How does a small protein grip a surface that mixes greasy side chains with charged ones? Burying hydrocarbon is favorable, but a polar group stripped of its water needs a new partner. That is the problem posed by this site on the bacterial CRISPR-associated protein Cas2.

The target's sequence is: MIVVVTRDVAPRFRGFLASCMLEIGPGIYTSPTMSKGVRDRVWNVLEEWFDLLGGGSILMTWKDTESPSYQGILTLGTPPVSIVAHDGIYLTRR

The starting design is an 88-residue minibinder: SEIEEALKELLEAFKEMKENGESDELMLRAMALMPKIMLKLEEQFGEEEAAKRFEKFRKNLKKKIEEGPLDDDEQALFEDLFRILMAN

The two are predicted to dock like this:
Amino acid sequence: MIVVVTRDVAPRFRGFLASCMLEIGPGIYTSPTMSKGVRDRVWNVLEEWFDLLGGGSILMTWKDTESPSYQGILTLGTPPVSIVAHDGIYLTRR
Amino acid sequence: SEIEEALKELLEAFKEMKENGESDELMLRAMALMPKIMLKLEEQFGEEEAAKRFEKFRKNLKKKIEEGPLDDDEQALFEDLFRILMAN
Repeated sequence: MIVVVTRDVAPRFRGFLASCMLEIGPGIYTSPTMSKGVRDRVWNVLEEWFDLLGGGSILMTWKDTESPSYQGILTLGTPPVSIVAHDGIYLTRR
Repeated sequence: SEIEEALKELLEAFKEMKENGESDELMLRAMALMPKIMLKLEEQFGEEEAAKRFEKFRKNLKKKIEEGPLDDDEQALFEDLFRILMAN
């Protein structure tokens, strides 16, 4: 399961994510079956475009059986809360 | 022309996925082609109009892929989708 959450991004981000993921709410995308390779390609496109266009925020999270937290998290921009790792567990702080 | 080539390659990838099943290679090809189409639409029509055209294109493509085989309808499908992307 992969989840991508966008906030205040240019229209191309949402159009691209909708082409390969299910939009379950405004700016919220999921895919139950996306492989690591496809996920990495999706992230590279988002990162490249975000470097060019800026603004808003994008968060991607997925199940990562190879990490201590069993969860992968990647972010672009300034999400509403910050995410920190503590003792192998992701926590939020304001 | 660039949109024509990208659309043709995209339809070939989806046809192959429908006939042979999904694969990472086919998905990666489709993922590379979608950004190309989006960027060209933005160059030609601006951000807002490009988003509208791309959304209509994406929904029509999904519907066509789900309805049946992409056989003799390939040229008609290409022309319909190209018109959605490029028509005034």

Every structure here is model-generated, and every binding effect is predicted from those structures rather than measured. Each variant is built on the template, meaning the best design so far, and compared with it.

Does mutating the binder's Glu22 to Pro and Lys62 to Phe improve binding, or is it a liability? It is predicted to improve binding. The starting design cannot be placed on the target with any certainty, whereas this variant settles with Phe62, on its third helix, against the target's Ser19. Pro22 sits in a loop and makes no lasting contact. Either mutation could be responsible, and both enter the template.

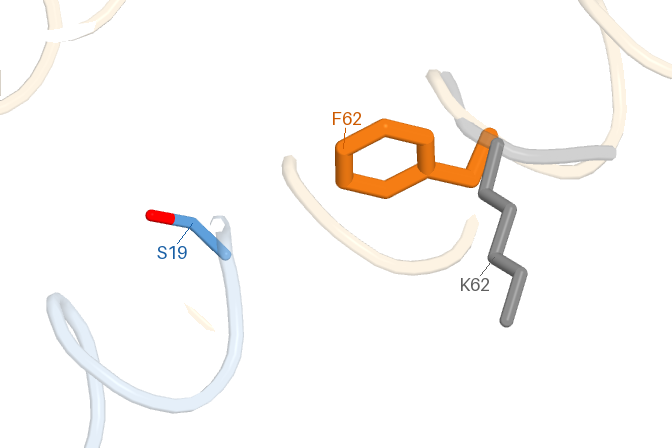
Lys62 to Phe beside the target's Ser19, with the old side chain in gray, the new one in orange and target residues in blue. Dashes in these pictures mark polar contacts in a single prediction; some don't hold up in repeat predictions, and the text doesn't count them.

Would the Glu42 to Asp variant be a stronger or a weaker candidate? Much weaker, the prediction says. Glu42, on the binder's second helix, lies against the target's Arg12 and forms a salt bridge with it. Asp keeps the charge but is one carbon shorter, and the variant has no dependable binding position. Reach probably matters here.

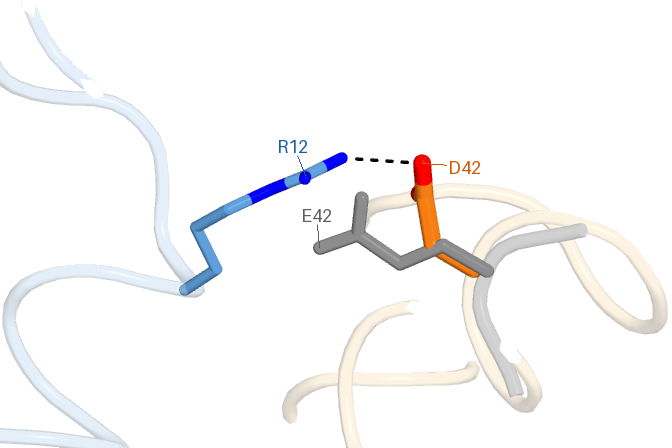
Glu42 to Asp, shown with the target's Arg12.

Is it true, as a colleague might suspect, that the Met31 to Ile variant binds more poorly than the template? No, it is predicted to bind far more strongly. Met31, on the second helix, touches the target's Phe16, Val38, Arg41 and Val42. Ile keeps only Phe16 and Val42, but the binder's Asp24 now meets the target's Val38, and its Phe54 meets the target's Ser19. A compact, branched side chain may let the whole helix sit better. Ile31 stays.

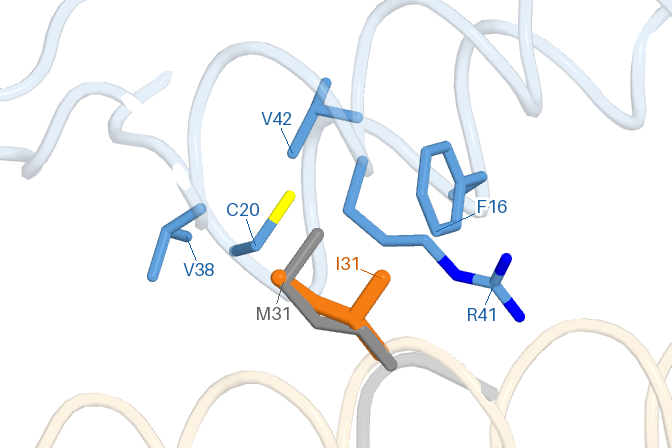
Met31 to Ile among the target's Phe16, Cys20, Val38, Arg41 and Val42.

Do Met27 to Ser, Ala51 to Ser and Arg58 to Leu together help binding, or hurt it? They are predicted to hurt it badly. In the template, Met27 covers the target's Val38, Ala51 grazes its Pro11, and Arg58 lies along its Ala18 and Ser19. The variant cannot be placed reliably. Shortening two long contact residues is a plausible cause, though the three mutations cannot be separated.

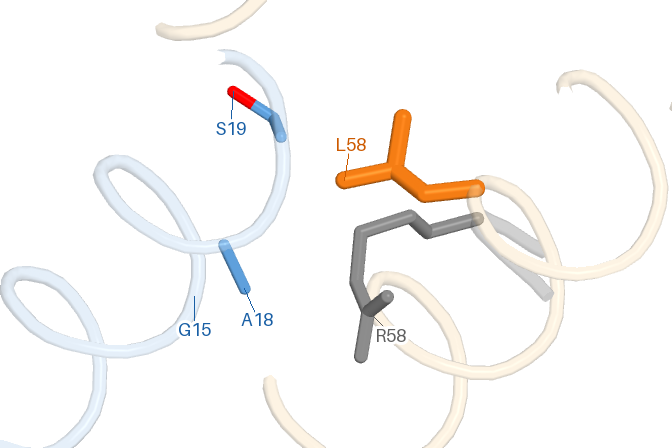
Arg58 to Leu near the target's Gly15, Ala18 and Ser19.

Would Ala32 to Asn make a stronger or a weaker candidate? Stronger, going by the model. Ala32, on the second helix, has no steady partner, while the longer, polar Asn hydrogen-bonds to the target's Arg41. An amide oxygen is a natural acceptor for arginine, which likely explains the gain. The binder's Ile31 also picks up the target's Cys20, and Asn32 is carried forward.

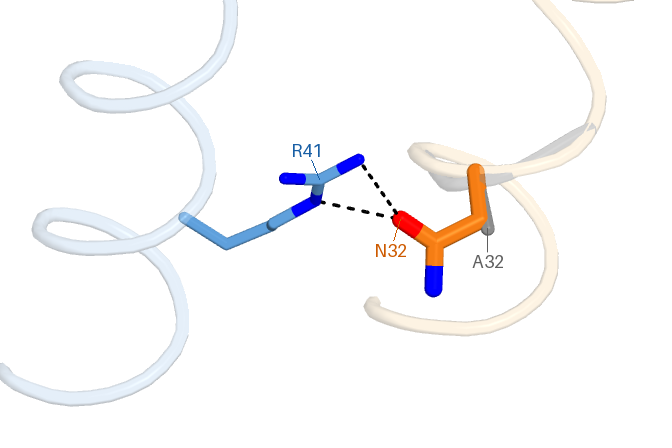
Ala32 to Asn beside the target's Arg41.

Is it true that combining Asp24 to Pro, Leu28 to Ile and Arg58 to His weakens binding? Yes, the predicted drop is large. Asp24 normally hydrogen-bonds to the target's Ser35 and touches its Val38, Leu28 rests on the target's Val38 and Arg41, and Arg58 on its Ala18 and Ser19. No convincing arrangement survives. Pro cannot supply Asp's hydrogen bond, but the other two mutations may share the blame.

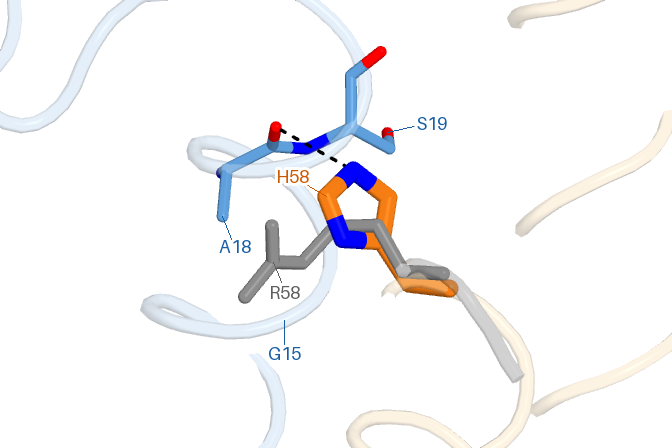
Arg58 to His near the target's Gly15, Ala18 and Ser19.

Does Glu42 to Tyr improve binding, or is it a liability? It's a predicted liability. Tyr is long enough to lie against the target's Arg12 but has no charge for the salt bridge. The binder's Glu47 pairs with Arg12 instead, while its Asp24 slips off the target's Val38. Taken with the Asp result, this suggests that position 42 needs both length and negative charge.

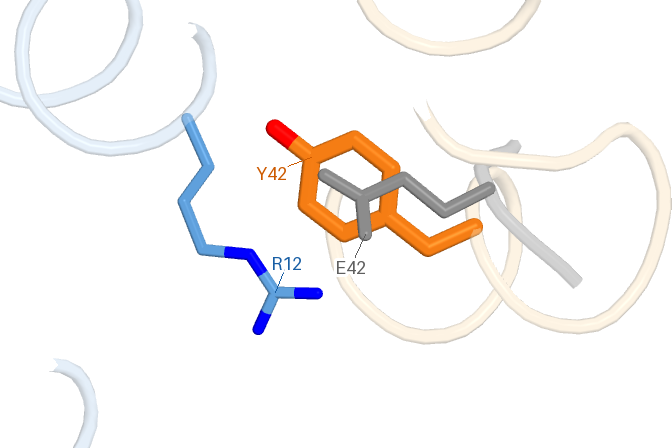
Glu42 to Tyr, shown with the target's Arg12.

Would the Ile31 to Tyr variant be a stronger or a weaker binder? Far weaker, by prediction. Ile contacts the target's Phe16, Cys20 and Val42. Tyr keeps the last two but trades Phe16 for Val38, and the binder's Asp24 loses that same valine. The ring seems too bulky for this hydrophobic spot.

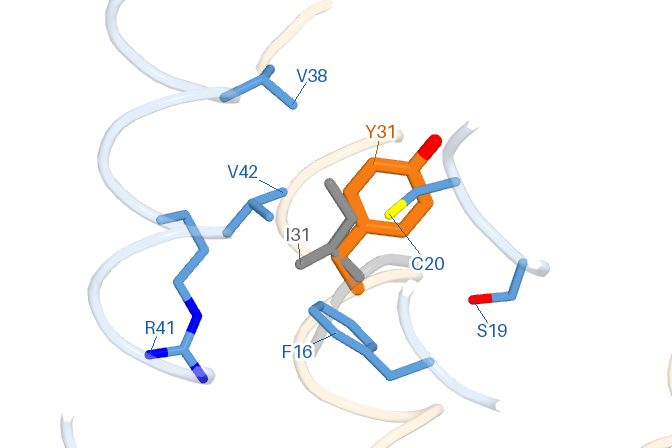
Ile31 to Tyr among the target's Phe16, Ser19, Cys20, Val38, Arg41 and Val42.

Would a colleague be right to expect poorer binding from Pro35 to Ala? No, the modelled binding is stronger. Both residues sit against the target's Phe16 and Trp49. With Ala, the binder's Leu39 also reaches Trp49, although its Ile31 leaves the target's Cys20 and its Met38 leaves Phe16. Proline lacks the backbone NH that a helix uses for hydrogen bonding, so removing it may regularize the second helix. Ala35 joins the template.

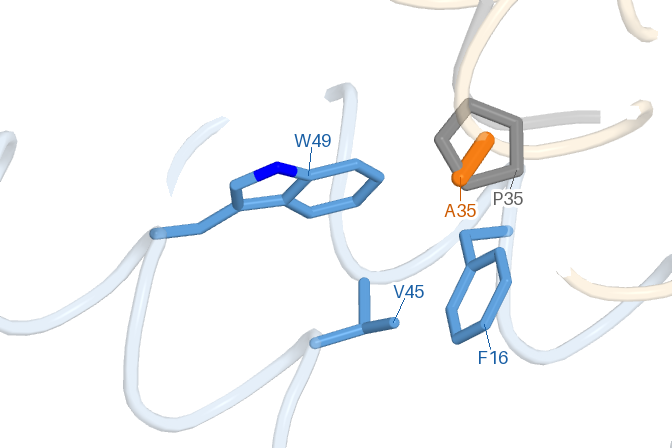
Pro35 to Ala beside the target's Phe16, Val45 and Trp49.

Are Met34 to Phe, Glu48 to Gln and Phe54 to Tyr an asset or a liability? An asset, according to the prediction. Phe34 keeps Met's contact with the target's Ser19 and adds its Phe16. On the third helix, Tyr54 still covers the target's Gly15, and simple packing on Ser19 becomes a hydrogen bond. Gln48 just brushes the target's Pro11, where Glu had no steady partner. The binder's Ile31 and Met38 also gain contact with the target's Val42 and Trp49, respectively. No single mutation can claim the credit, and all three are kept.

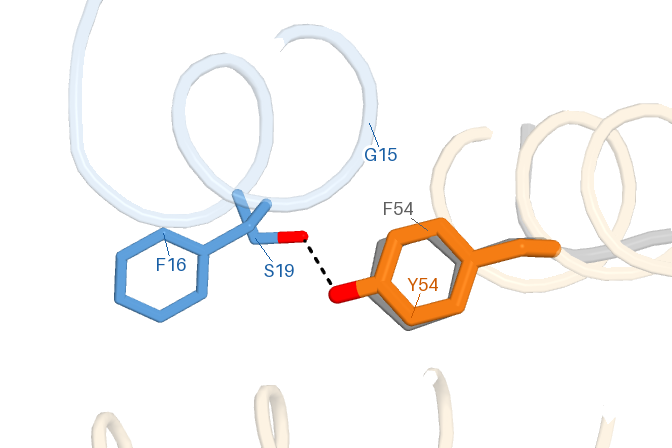
Phe54 to Tyr near the target's Gly15, Phe16 and Ser19.

Would a variant with Asp24 to Phe, Phe34 to Arg and Glu42 to Gly be stronger or weaker? It is computed to be much weaker. The mutations remove the hydrogen-bond partner of the target's Ser35, the ring against its Phe16 and the acid facing its Arg12. With all three disturbed at once, the model finds no trustworthy fit.

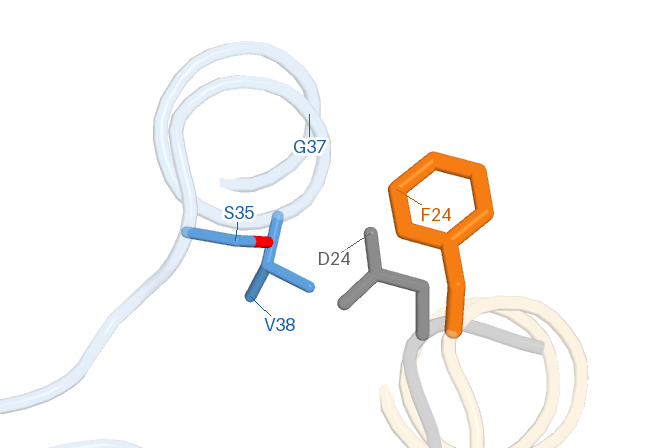
Asp24 to Phe near the target's Ser35, Gly37 and Val38.

Is it true that the Ile31 to Val variant binds more poorly than the template? No, predicted binding is comparable. Val is one carbon smaller but similarly branched, and it touches the same target residues, Phe16 and Val42. The binder's Asp24 loses the target's Val38 at no evident cost. With nothing gained, the template keeps Ile.

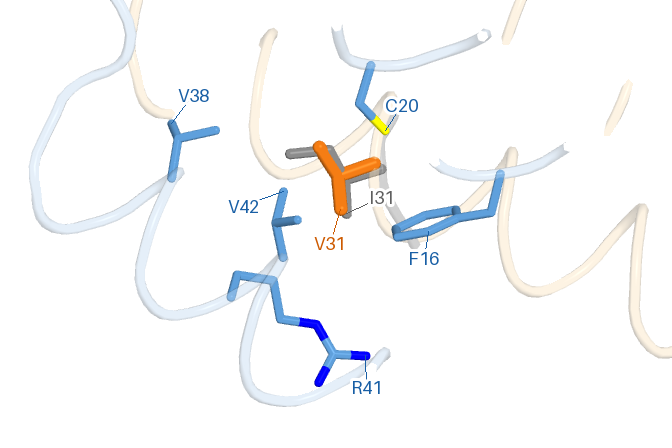
Ile31 to Val among the target's Phe16, Cys20, Val38, Arg41 and Val42.

Do Leu39 to His and Glu42 to Lys improve binding, or are they a liability? They are a serious predicted liability. Leu39 rests on the target's Trp49 and Glu42 pairs with its Arg12, but neither replacement holds a steady contact, and the binder shifts position. Lys would be expected to repel the arginine, and His is a more polar partner for the tryptophan, so both may contribute.

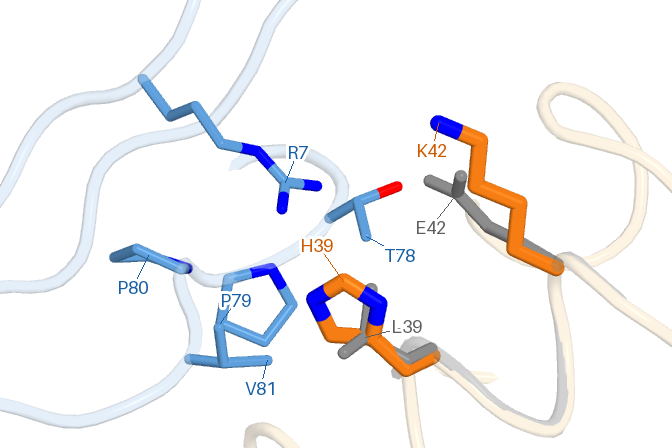
Leu39 to His and Glu42 to Lys, with the old binder laid onto the new pose, and the target's Arg7, Thr78, Pro79, Pro80 and Val81.

Would Leu28 to Tyr with Arg58 to His give a stronger or a weaker candidate? Much weaker, the model suggests. Tyr28 keeps the target's Arg41 but loses its Val38. His58 stays on the target's Ala18 and hydrogen-bonds to its Ser19, where Arg simply packed, while the binder's Met38 comes off the target's Trp49. The new hydrogen bond apparently cannot repay the lost hydrophobic contacts.

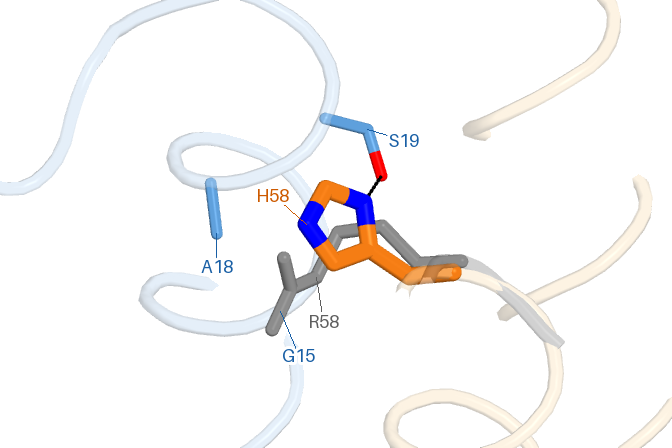
Arg58 to His alongside the target's Gly15, Ala18 and Ser19.

Is it fair to expect poorer binding from Leu28 to Tyr, Ile31 to Phe and Tyr54 to Ala? Yes, far poorer in the prediction. Two rings replace the aliphatic side chains facing the target's Val38, Phe16 and Val42, and Ala can no longer donate a side-chain hydrogen bond to its Ser19. The binder has no clear place to sit. Crowding would fit the earlier Tyr31 result, but no mutation is isolated here.

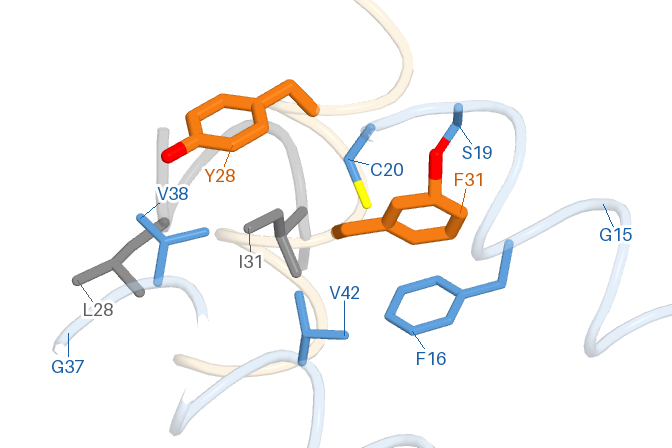
Ile31 to Phe and Leu28 to Tyr near the target's Gly15, Phe16, Ser19, Cys20, Gly37, Val38 and Val42.

Does Ala35 to Pro help binding, or hinder it? It is predicted to hinder it. Pro keeps the target's Phe16 and Trp49 and adds its Val45, and the binder's Ile31 regains the target's Cys20. Yet Leu39 on the binder loses Trp49, mirroring the earlier swap. That contact, or the regular helix behind it, seems worth more than the additions.

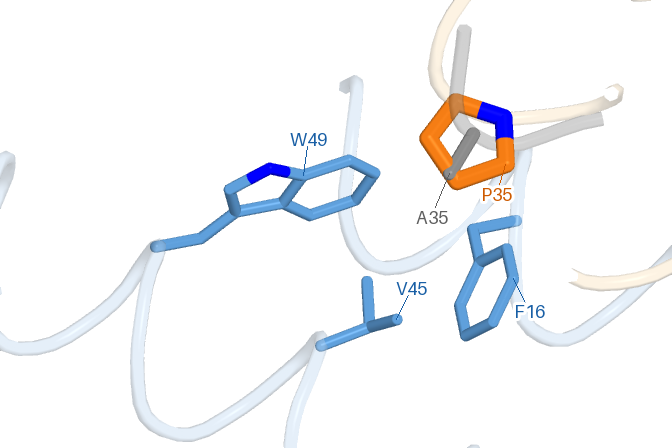
Ala35 to Pro beside the target's Phe16, Val45 and Trp49.

Would the variant with Phe34 to Leu, Ala35 to Ser and Arg58 to Lys be stronger or weaker? Far weaker, as modelled. Leu34 loses the target's Phe16 and only skims its Ser19. Ser35 and Lys58 keep their predecessors' contacts, though Ser brings a hydroxyl to an aromatic patch. The binder's Tyr54 gains packing on the target's Ser19, and its Asp24 leaves the target's Val38. The missing ring is a likely culprit, but not a proven one.

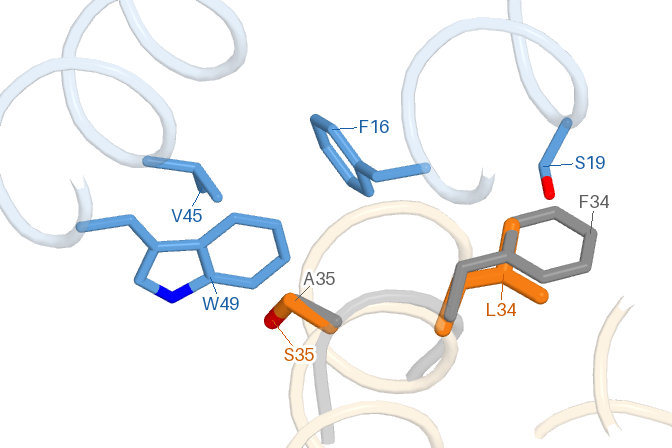
Ala35 to Ser and Phe34 to Leu near the target's Phe16, Ser19, Val45 and Trp49.

The best design overall carries Pro22, Ile31, Asn32, Phe34, Ala35, Gln48, Tyr54 and Phe62. It is predicted to bind far better than the start, with a confidently modelled interface.

Its sequence is: SEIEEALKELLEAFKEMKENGPSDELMLRAINLFAKIMLKLEEQFGEQEAAKRYEKFRKNLFKKIEEGPLDDDEQALFEDLFRILMAN

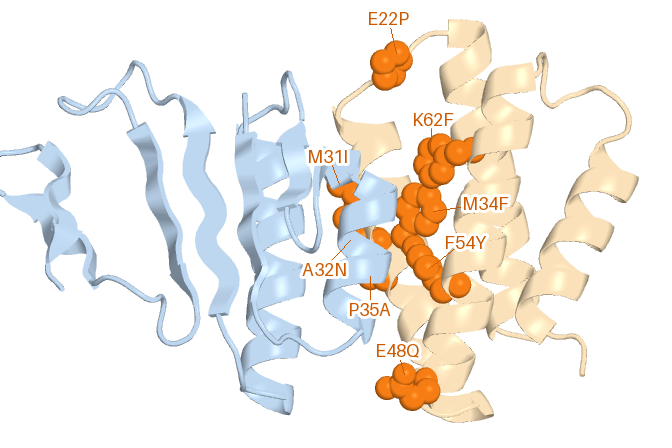
The final complex, with the target in pale blue, the binder in pale orange and the side chains that differ from the start as orange spheres.

For this target, the predictions favor a helix with a hydrophobic face and polar partners at its edges. The clearest preferences on the binder are compact Ile or Val at 31, against the target's Phe16 and Val42; Ala rather than Pro at 35, against its Phe16 and Trp49; Asn at 32, for its Arg41; and Glu at 42, for its Arg12.

Other positions are supported mainly by contacts and combined mutations. The binder's Met27 and Leu28 cover the target's Val38, Phe34 meets its Phe16, Met38 and Leu39 meet its Trp49, and Asp24 hydrogen-bonds to its Ser35. From the binder's third helix, Tyr54, Arg58 and Phe62 gather around the target's Ser19. The predictions argue against a bulky ring at binder position 31, a proline at 35, and a shorter acid or a loss of negative charge at 42.